The target is lysozyme from an unclassified Sphingomonas.

Target sequence: MVGILTICDGDTANVKAGQVETRAGCQARLERQILAHAQPVMACIPQLAAPGIDYQRWAAISLAYNVGTSAVCKSSMARHFRAGRWRQGCNAILMWNRAGGRVVRGLTLRRERERAICLRGL

Starting minibinder: MLTSFRLLLVIYRALERLMREFGLEDDRAPERIRREFRRLVERVARRPGFAMTGAEHAEMESLYDQINDALAANPRRSAAYFRLFDEELAQ

The two are predicted to dock like this:
Amino acid sequence: MVGILTICDGDTANVKAGQVETRAGCQARLERQILAHAQPVMACIPQLAAPGIDYQRWAAISLAYNVGTSAVCKSSMARHFRAGRWRQGCNAILMWNRAGGRVVRGLTLRRERERAICLRGL
Amino acid sequence: MLTSFRLLLVIYRALERLMREFGLEDDRAPERIRREFRRLVERVARRPGFAMTGAEHAEMESLYDQINDALAANPRRSAAYFRLFDEELAQ
Repeated sequence: MVGILTICDGDTANVKAGQVETRAGCQARLERQILAHAQPVMACIPQLAAPGIDYQRWAAISLAYNVGTSAVCKSSMARHFRAGRWRQGCNAILMWNRAGGRVVRGLTLRRERERAICLRGL
Repeated sequence: MLTSFRLLLVIYRALERLMREFGLEDDRAPERIRREFRRLVERVARRPGFAMTGAEHAEMESLYDQINDALAANPRRSAAYFRLFDEELAQ
């Protein structure tokens, strides 16, 4: 939830040329997209149901929104989360910095932000 | 910007520092993993632009998993590795 609000507050990435989306509309659309990924991620990483790890749960779901649920379920982050190694799983987010076989600067910055959120409360 | 090679160095240097801090030179698994990381770092460092292939990226991810699997039984070492990782990343 926190990261969703940040994206809509300071990011125009979801606004196409000639279109204007309200702040509430942007948040509702992002929330639907994030929630659509929550259930499959929670199924493959049951440890995310534990109390006290809201930021880690959010980071896993947010990554799945970006890279796909199947990729997250097979990832180092998922492996470490299943073992109760939360910090190690958060650090594994940094591995997701490539598209088309190349490092992409925008992905790198996003992964760094997601890692920072993931580490909150730990 | 955090490149794949810089991330590789963060993971590797954190392990080197951990082994020095805890005297792990006689522990076969951490020492084996360090040697494999060193070989990967040297291979990538010789390449123009320090480009990592997809296979090398997967190798880095596997070695990262192996470090944390090897440290899992020792919470003090695991916590120290996380601290050292964070310190290297901040540089």

All structures and outcomes here are computed, and none has been confirmed by experiment.

How do Y64M and F82D together affect the starting binder?

Prediction: The variant probably underperforms it. Binder Tyr64 lies against target Gln88, Ala92 and Met95 and hydrogen-bonds to the Gln88 backbone, while binder Phe82 meets target Arg87, Asn91 and Leu119. The variant cannot be placed reliably, and either replacement could be responsible. The start remains the parent, the best design so far, on which the next step builds.

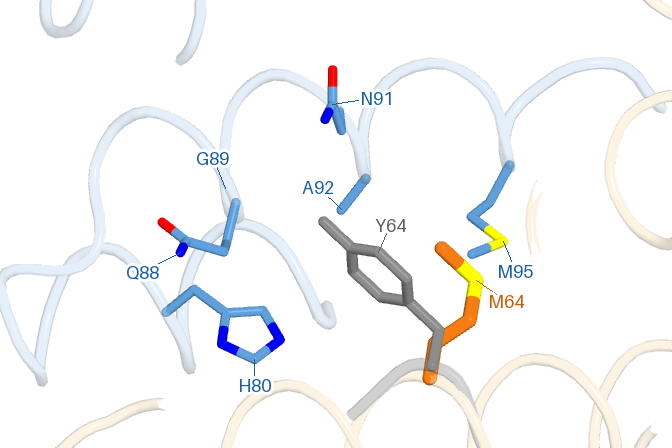
Y64M overlaid on the parent's pose near target Gln88, Ala92 and Met95, with the old side chain gray, the new one orange and target residues blue. In every panel, a dashed line is a polar contact in that particular model; the description keeps to bonds found in a majority of the models.

Which binds more tightly, the Y64T variant or the parent?

Prediction: The parent, by far. This replacement alone leaves the binding arrangement uncertain. Threonine keeps a hydroxyl but is probably too short to span the surface that the tyrosine ring covers.

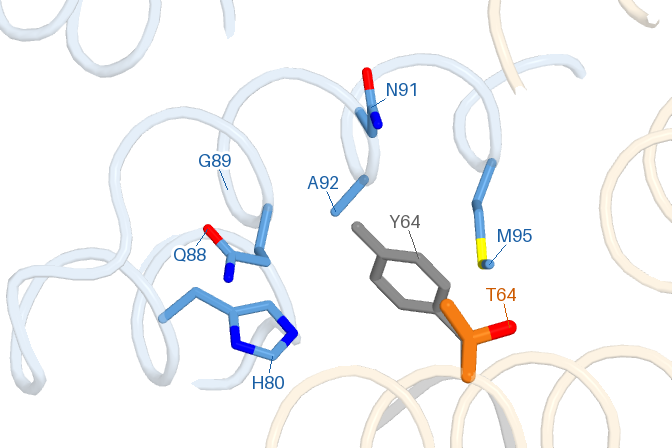
Y64T beside target Gln88, Ala92 and Met95.

Could I11M weaken the interaction?

Prediction: Unlikely; it should strengthen it. Binder Ile11 only grazes target Met95, whereas the longer, flexible Met11 settles against it. Binder Met60 also gains contact with that methionine, and binder Tyr64 with target His80. A fuller hydrophobic enclosure may explain the gain, and I11M is carried forward.

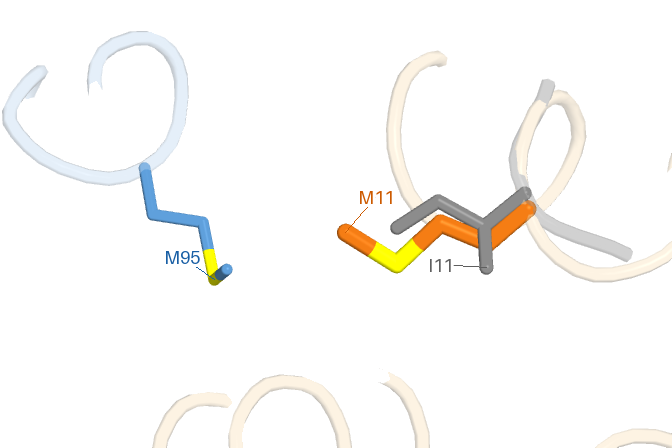
I11M beside target Met95.

Does binding go down after L7F and D69N?

Prediction: Yes, sharply. In the parent, binder Leu7 rests on target Leu94 and Met95, and binder Asp69 forms salt bridges with target Arg79 and Arg85. The variant has no dependable placement, so added bulk and lost charge both remain possible causes.

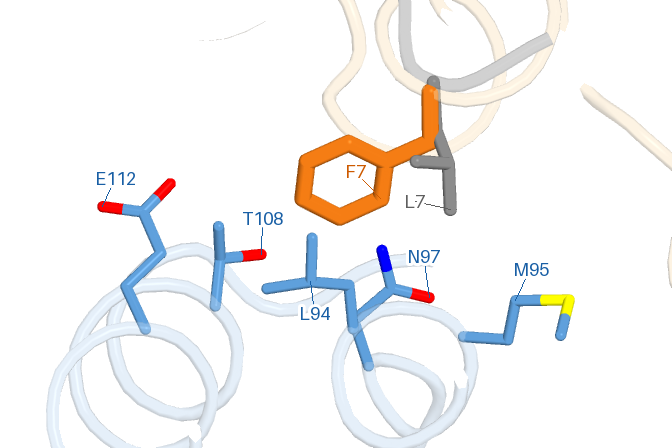
L7F near target Leu94 and Met95.

How does a variant with Y64Q and D86E compare with the parent?

Prediction: It probably does far worse. It gives up the binder's Tyr64 ring and lengthens Asp86, which pairs with target Arg115. Its new contacts are uncertain. The Y64T result makes the missing ring a likely contributor, without clearing D86E.

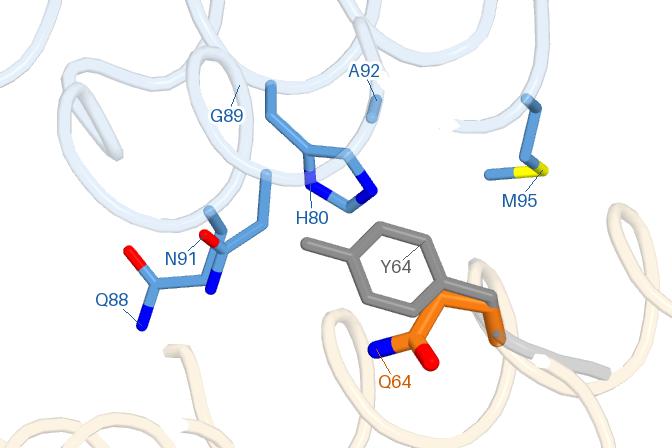
Y64Q overlaid on the parent's pose near target His80, Gln88 and Met95.

Which holds the target more tightly, the G54D variant or the parent?

Prediction: The G54D variant. Binder Gly54 hardly reaches target Arg98, but Asp54 forms a salt bridge with it. This charge pairing seems to outweigh a lost contact between binder Asn68 and target His80. The variant becomes the parent.

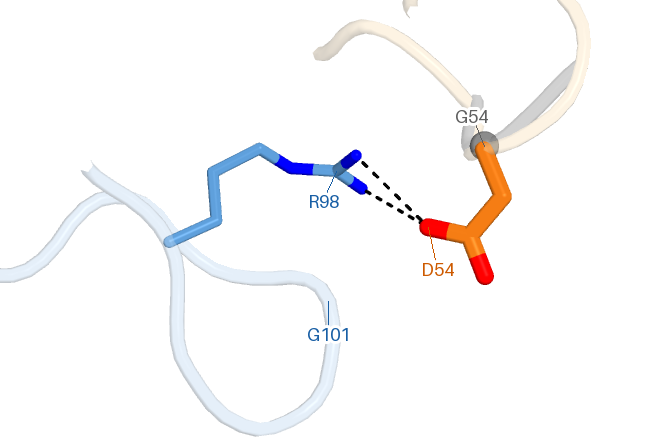
G54D near target Arg98 and Gly101.

Could F85N loosen the binder's hold?

Prediction: Yes, it likely weakens it greatly. Binder Phe85 covers target Asn91 and Leu94, while the smaller, polar Asn85 only brushes the former. Binder Ala72 and Leu89 also part from target Arg85 and Arg115, respectively. This patch appears to need hydrophobic bulk.

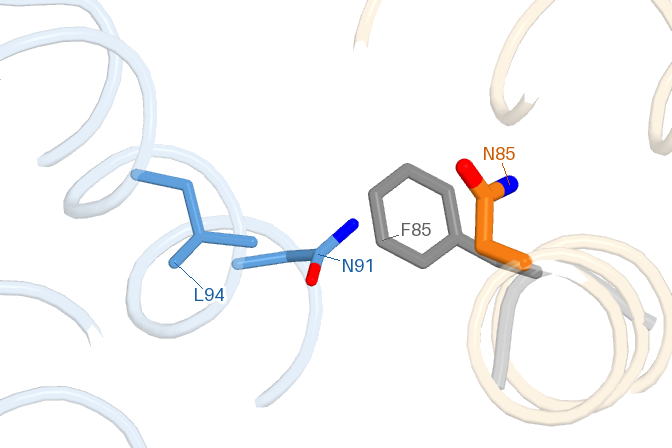
F85N beside target Asn91 and Leu94.

Does binding fall after S4A and Y64M?

Prediction: Yes, steeply. Binder Ser4 only skims target Asn97, Arg98 and Val103 in this parent, whereas binder Tyr64 is closely engaged. No trustworthy complex emerges. Losing the tyrosine is a plausible cause, though the replacements are not tested separately.

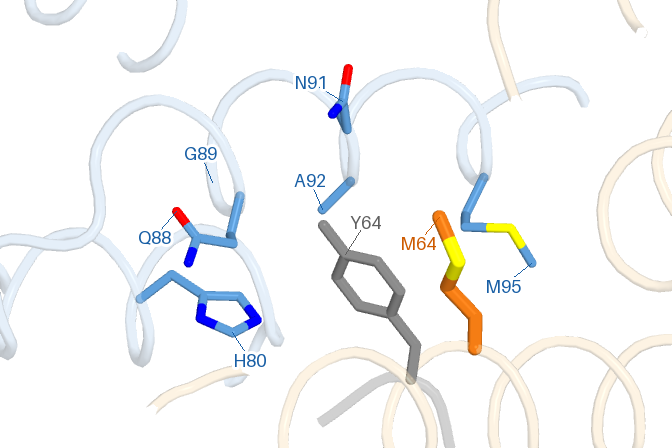
Y64M near target His80, Gln88 and Met95.

What does N68Q do to the binder?

Prediction: It probably leaves it far behind the parent. Binder Asn68 touches target Gln88, and the longer Gln68 keeps that contact and adds target His80. Binder Ala72 loses target Arg85, but these small shifts do not readily explain so large a drop.

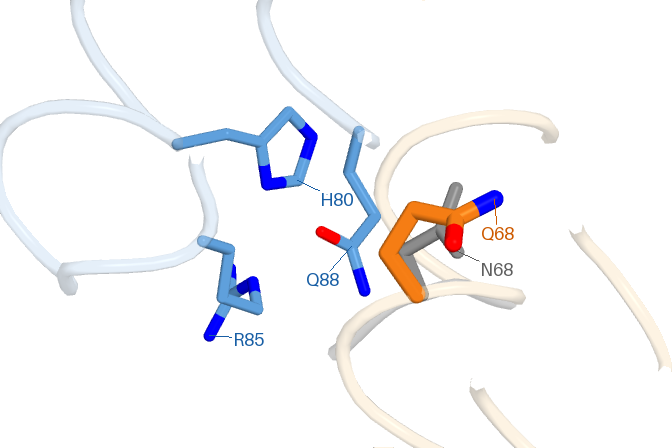
N68Q among target His80, Arg85 and Gln88.

Which binds more tightly, the parent or a variant with H57Q and F82N?

Prediction: The variant, by a wide margin. Like the parent's His57, binder Gln57 leans on target Arg98, and it adds a hydrogen bond to the target's Met95 backbone. Binder Asn82 keeps the phenylalanine's contact with target Arg87 and trades Asn91 and Leu119 for Gln88. Either the hydrogen bond or a better polar match could help, and both replacements are carried forward.

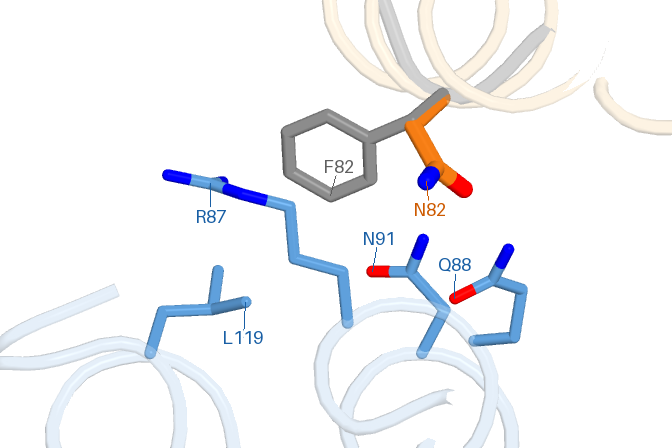
F82N with target Arg87, Gln88, Asn91 and Leu119.

Could E61K with F85T weaken the interaction?

Prediction: Yes, likely by a lot. Binder Glu61 hydrogen-bonds to the side chain and backbone of target Ser76; Lys61 retains only the contact with target Met95. Binder Thr85 loses target Leu94 and scarcely meets Asn91. Both losses may matter, despite a new salt bridge from binder Asp86 to target Arg87.

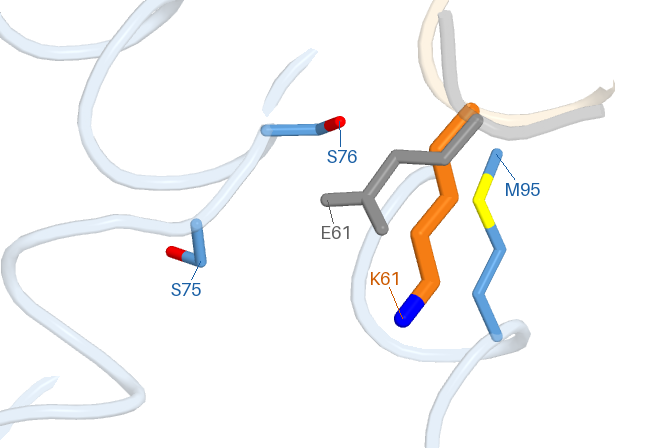
E61K near target Ser75, Ser76 and Met95.

After M1E and Y64D, does binding go down?

Prediction: Yes, a long way. Binder Met1 lies along target Arg105 and Thr108, while Glu1 just grazes the arginine. Binder Asp64 hydrogen-bonds to target His80 but lacks the ring's broad packing, and binder Glu61 loses its bonds to target Ser76. New polar contacts apparently cannot offset these losses.

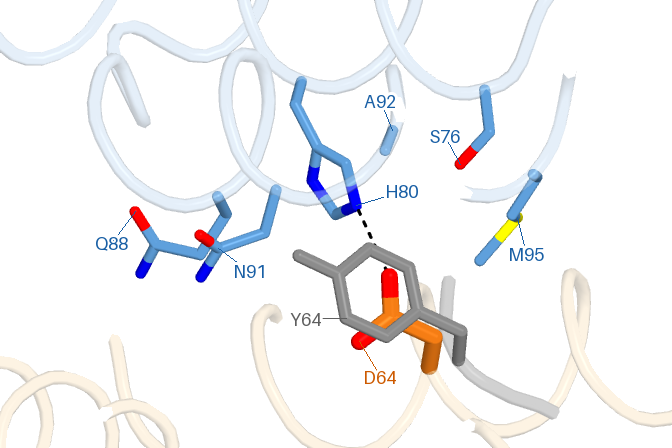
Y64D near target Ser76, His80, Gln88 and Met95.

How do L7F and Q57L together affect the binder?

Prediction: The variant probably falls far short of the parent. Binder Phe7 still meets target Leu94 and Met95, but binder Met11 and Met60 lose contact with that methionine, perhaps through crowding. Binder Leu57 stays on target Arg98, yet its side chain cannot make glutamine's hydrogen bond. Either change could account for the decline.

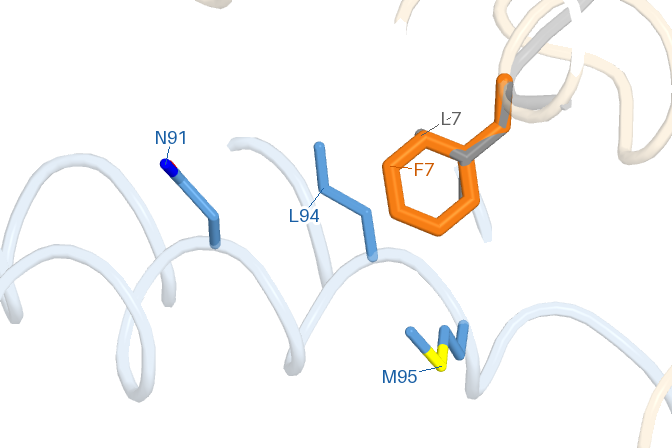
L7F beside target Asn91, Leu94 and Met95.

Which is the tighter binder, the D54N variant or the parent?

Prediction: Neither; they look equivalent. Binder Asn54 replaces the salt bridge to target Arg98 with a hydrogen bond, suggesting that a polar partner suffices even without a charge. The parent keeps Asp54.

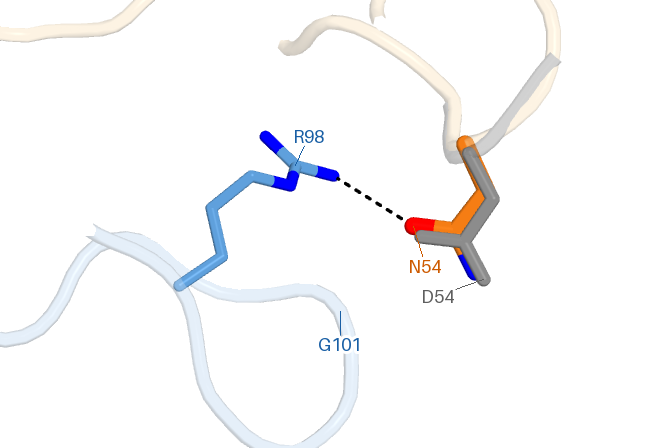
D54N near target Arg98 and Gly101.

Could S4W and L7T weaken binding?

Prediction: Yes, they likely do. Binder Ser4 hydrogen-bonds to target Asn97 in this parent, whereas Trp4 rests against target Asn97 and Val103. Binder Thr7 loses most of leucine's contact with target Leu94 and Met95. Nearby, binder Met1 and Leu2 give up contacts as Thr3 engages target Thr108, so the cost may be spread across this end of the binder.

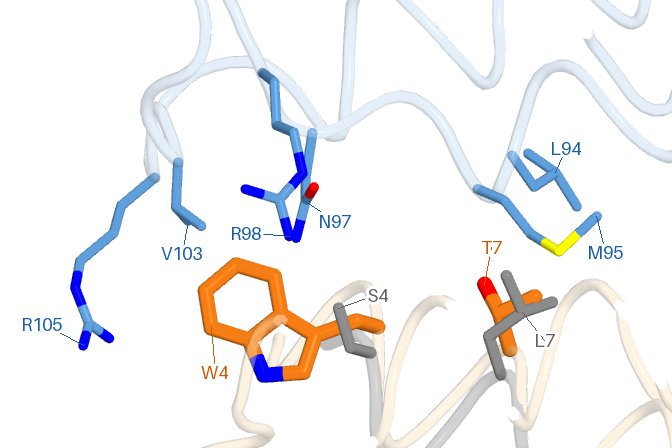
S4W and L7T near target Leu94, Met95, Asn97 and Val103.

Does binding drop after L2I and N68S?

Prediction: Yes, greatly. Binder Ile2 keeps leucine's contact with target Leu94 and adds a hydrogen bond from its own backbone to target Glu112. Binder Ser68 touches target Arg85 instead of Gln88, while binder Glu61 and Asp65 each lose a contact with target Ser76. The sensitivity seen with N68Q hints at position 68, but L2I may contribute.

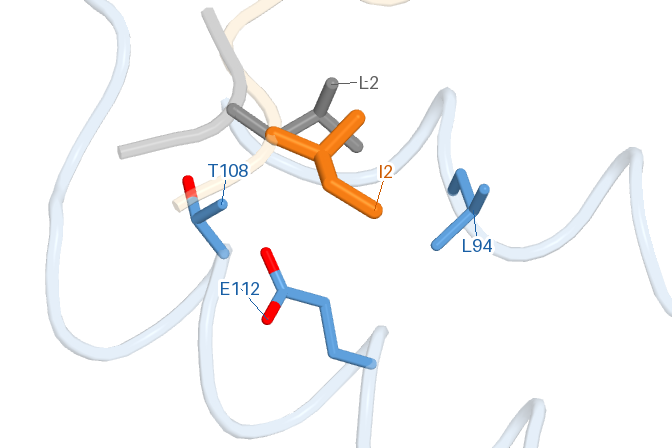
L2I near target Leu94, Thr108 and Glu112.

The best design overall carries I11M, G54D, H57Q and F82N. It is predicted to bind far better than the start, with a confidently modelled interface.

Final sequence: MLTSFRLLLVMYRALERLMREFGLEDDRAPERIRREFRRLVERVARRPGFAMTDAEQAEMESLYDQINDALAANPRRSAAYNRLFDEELAQ

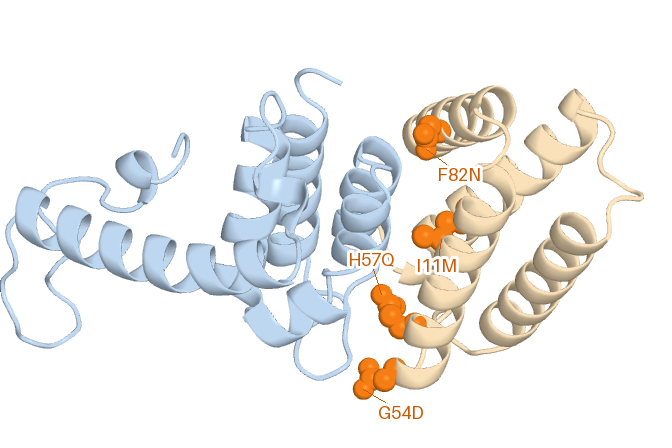
The final complex, with the target pale blue, the binder pale orange and the side chains changed by I11M, G54D, H57Q and F82N as orange spheres.

What does this target want from a binder?

The predictions favor hydrophobic cover over target Leu94 and Met95, supplied by binder Leu7, Met11, Met60, Tyr64 and Phe85. Single replacements support methionine at 11 and the aromatic rings at 64 and 85 most directly.

Around that core, they favor well-placed polar groups: aspartate or asparagine at binder position 54 for target Arg98, binder Asn68 against target Gln88, and binder Gln57 and Asn82, introduced as a pair. The best design also retains Glu61 for target Ser76, and Asp69 and Asp86 opposite target arginines, though none of these is tested alone.

They argue against smaller or more polar side chains at binder positions 64 and 85, and against lengthening Asn68. On the less certain evidence of paired replacements, they also disfavor phenylalanine or threonine at 7, leucine at 57, lysine at 61 and serine at 68.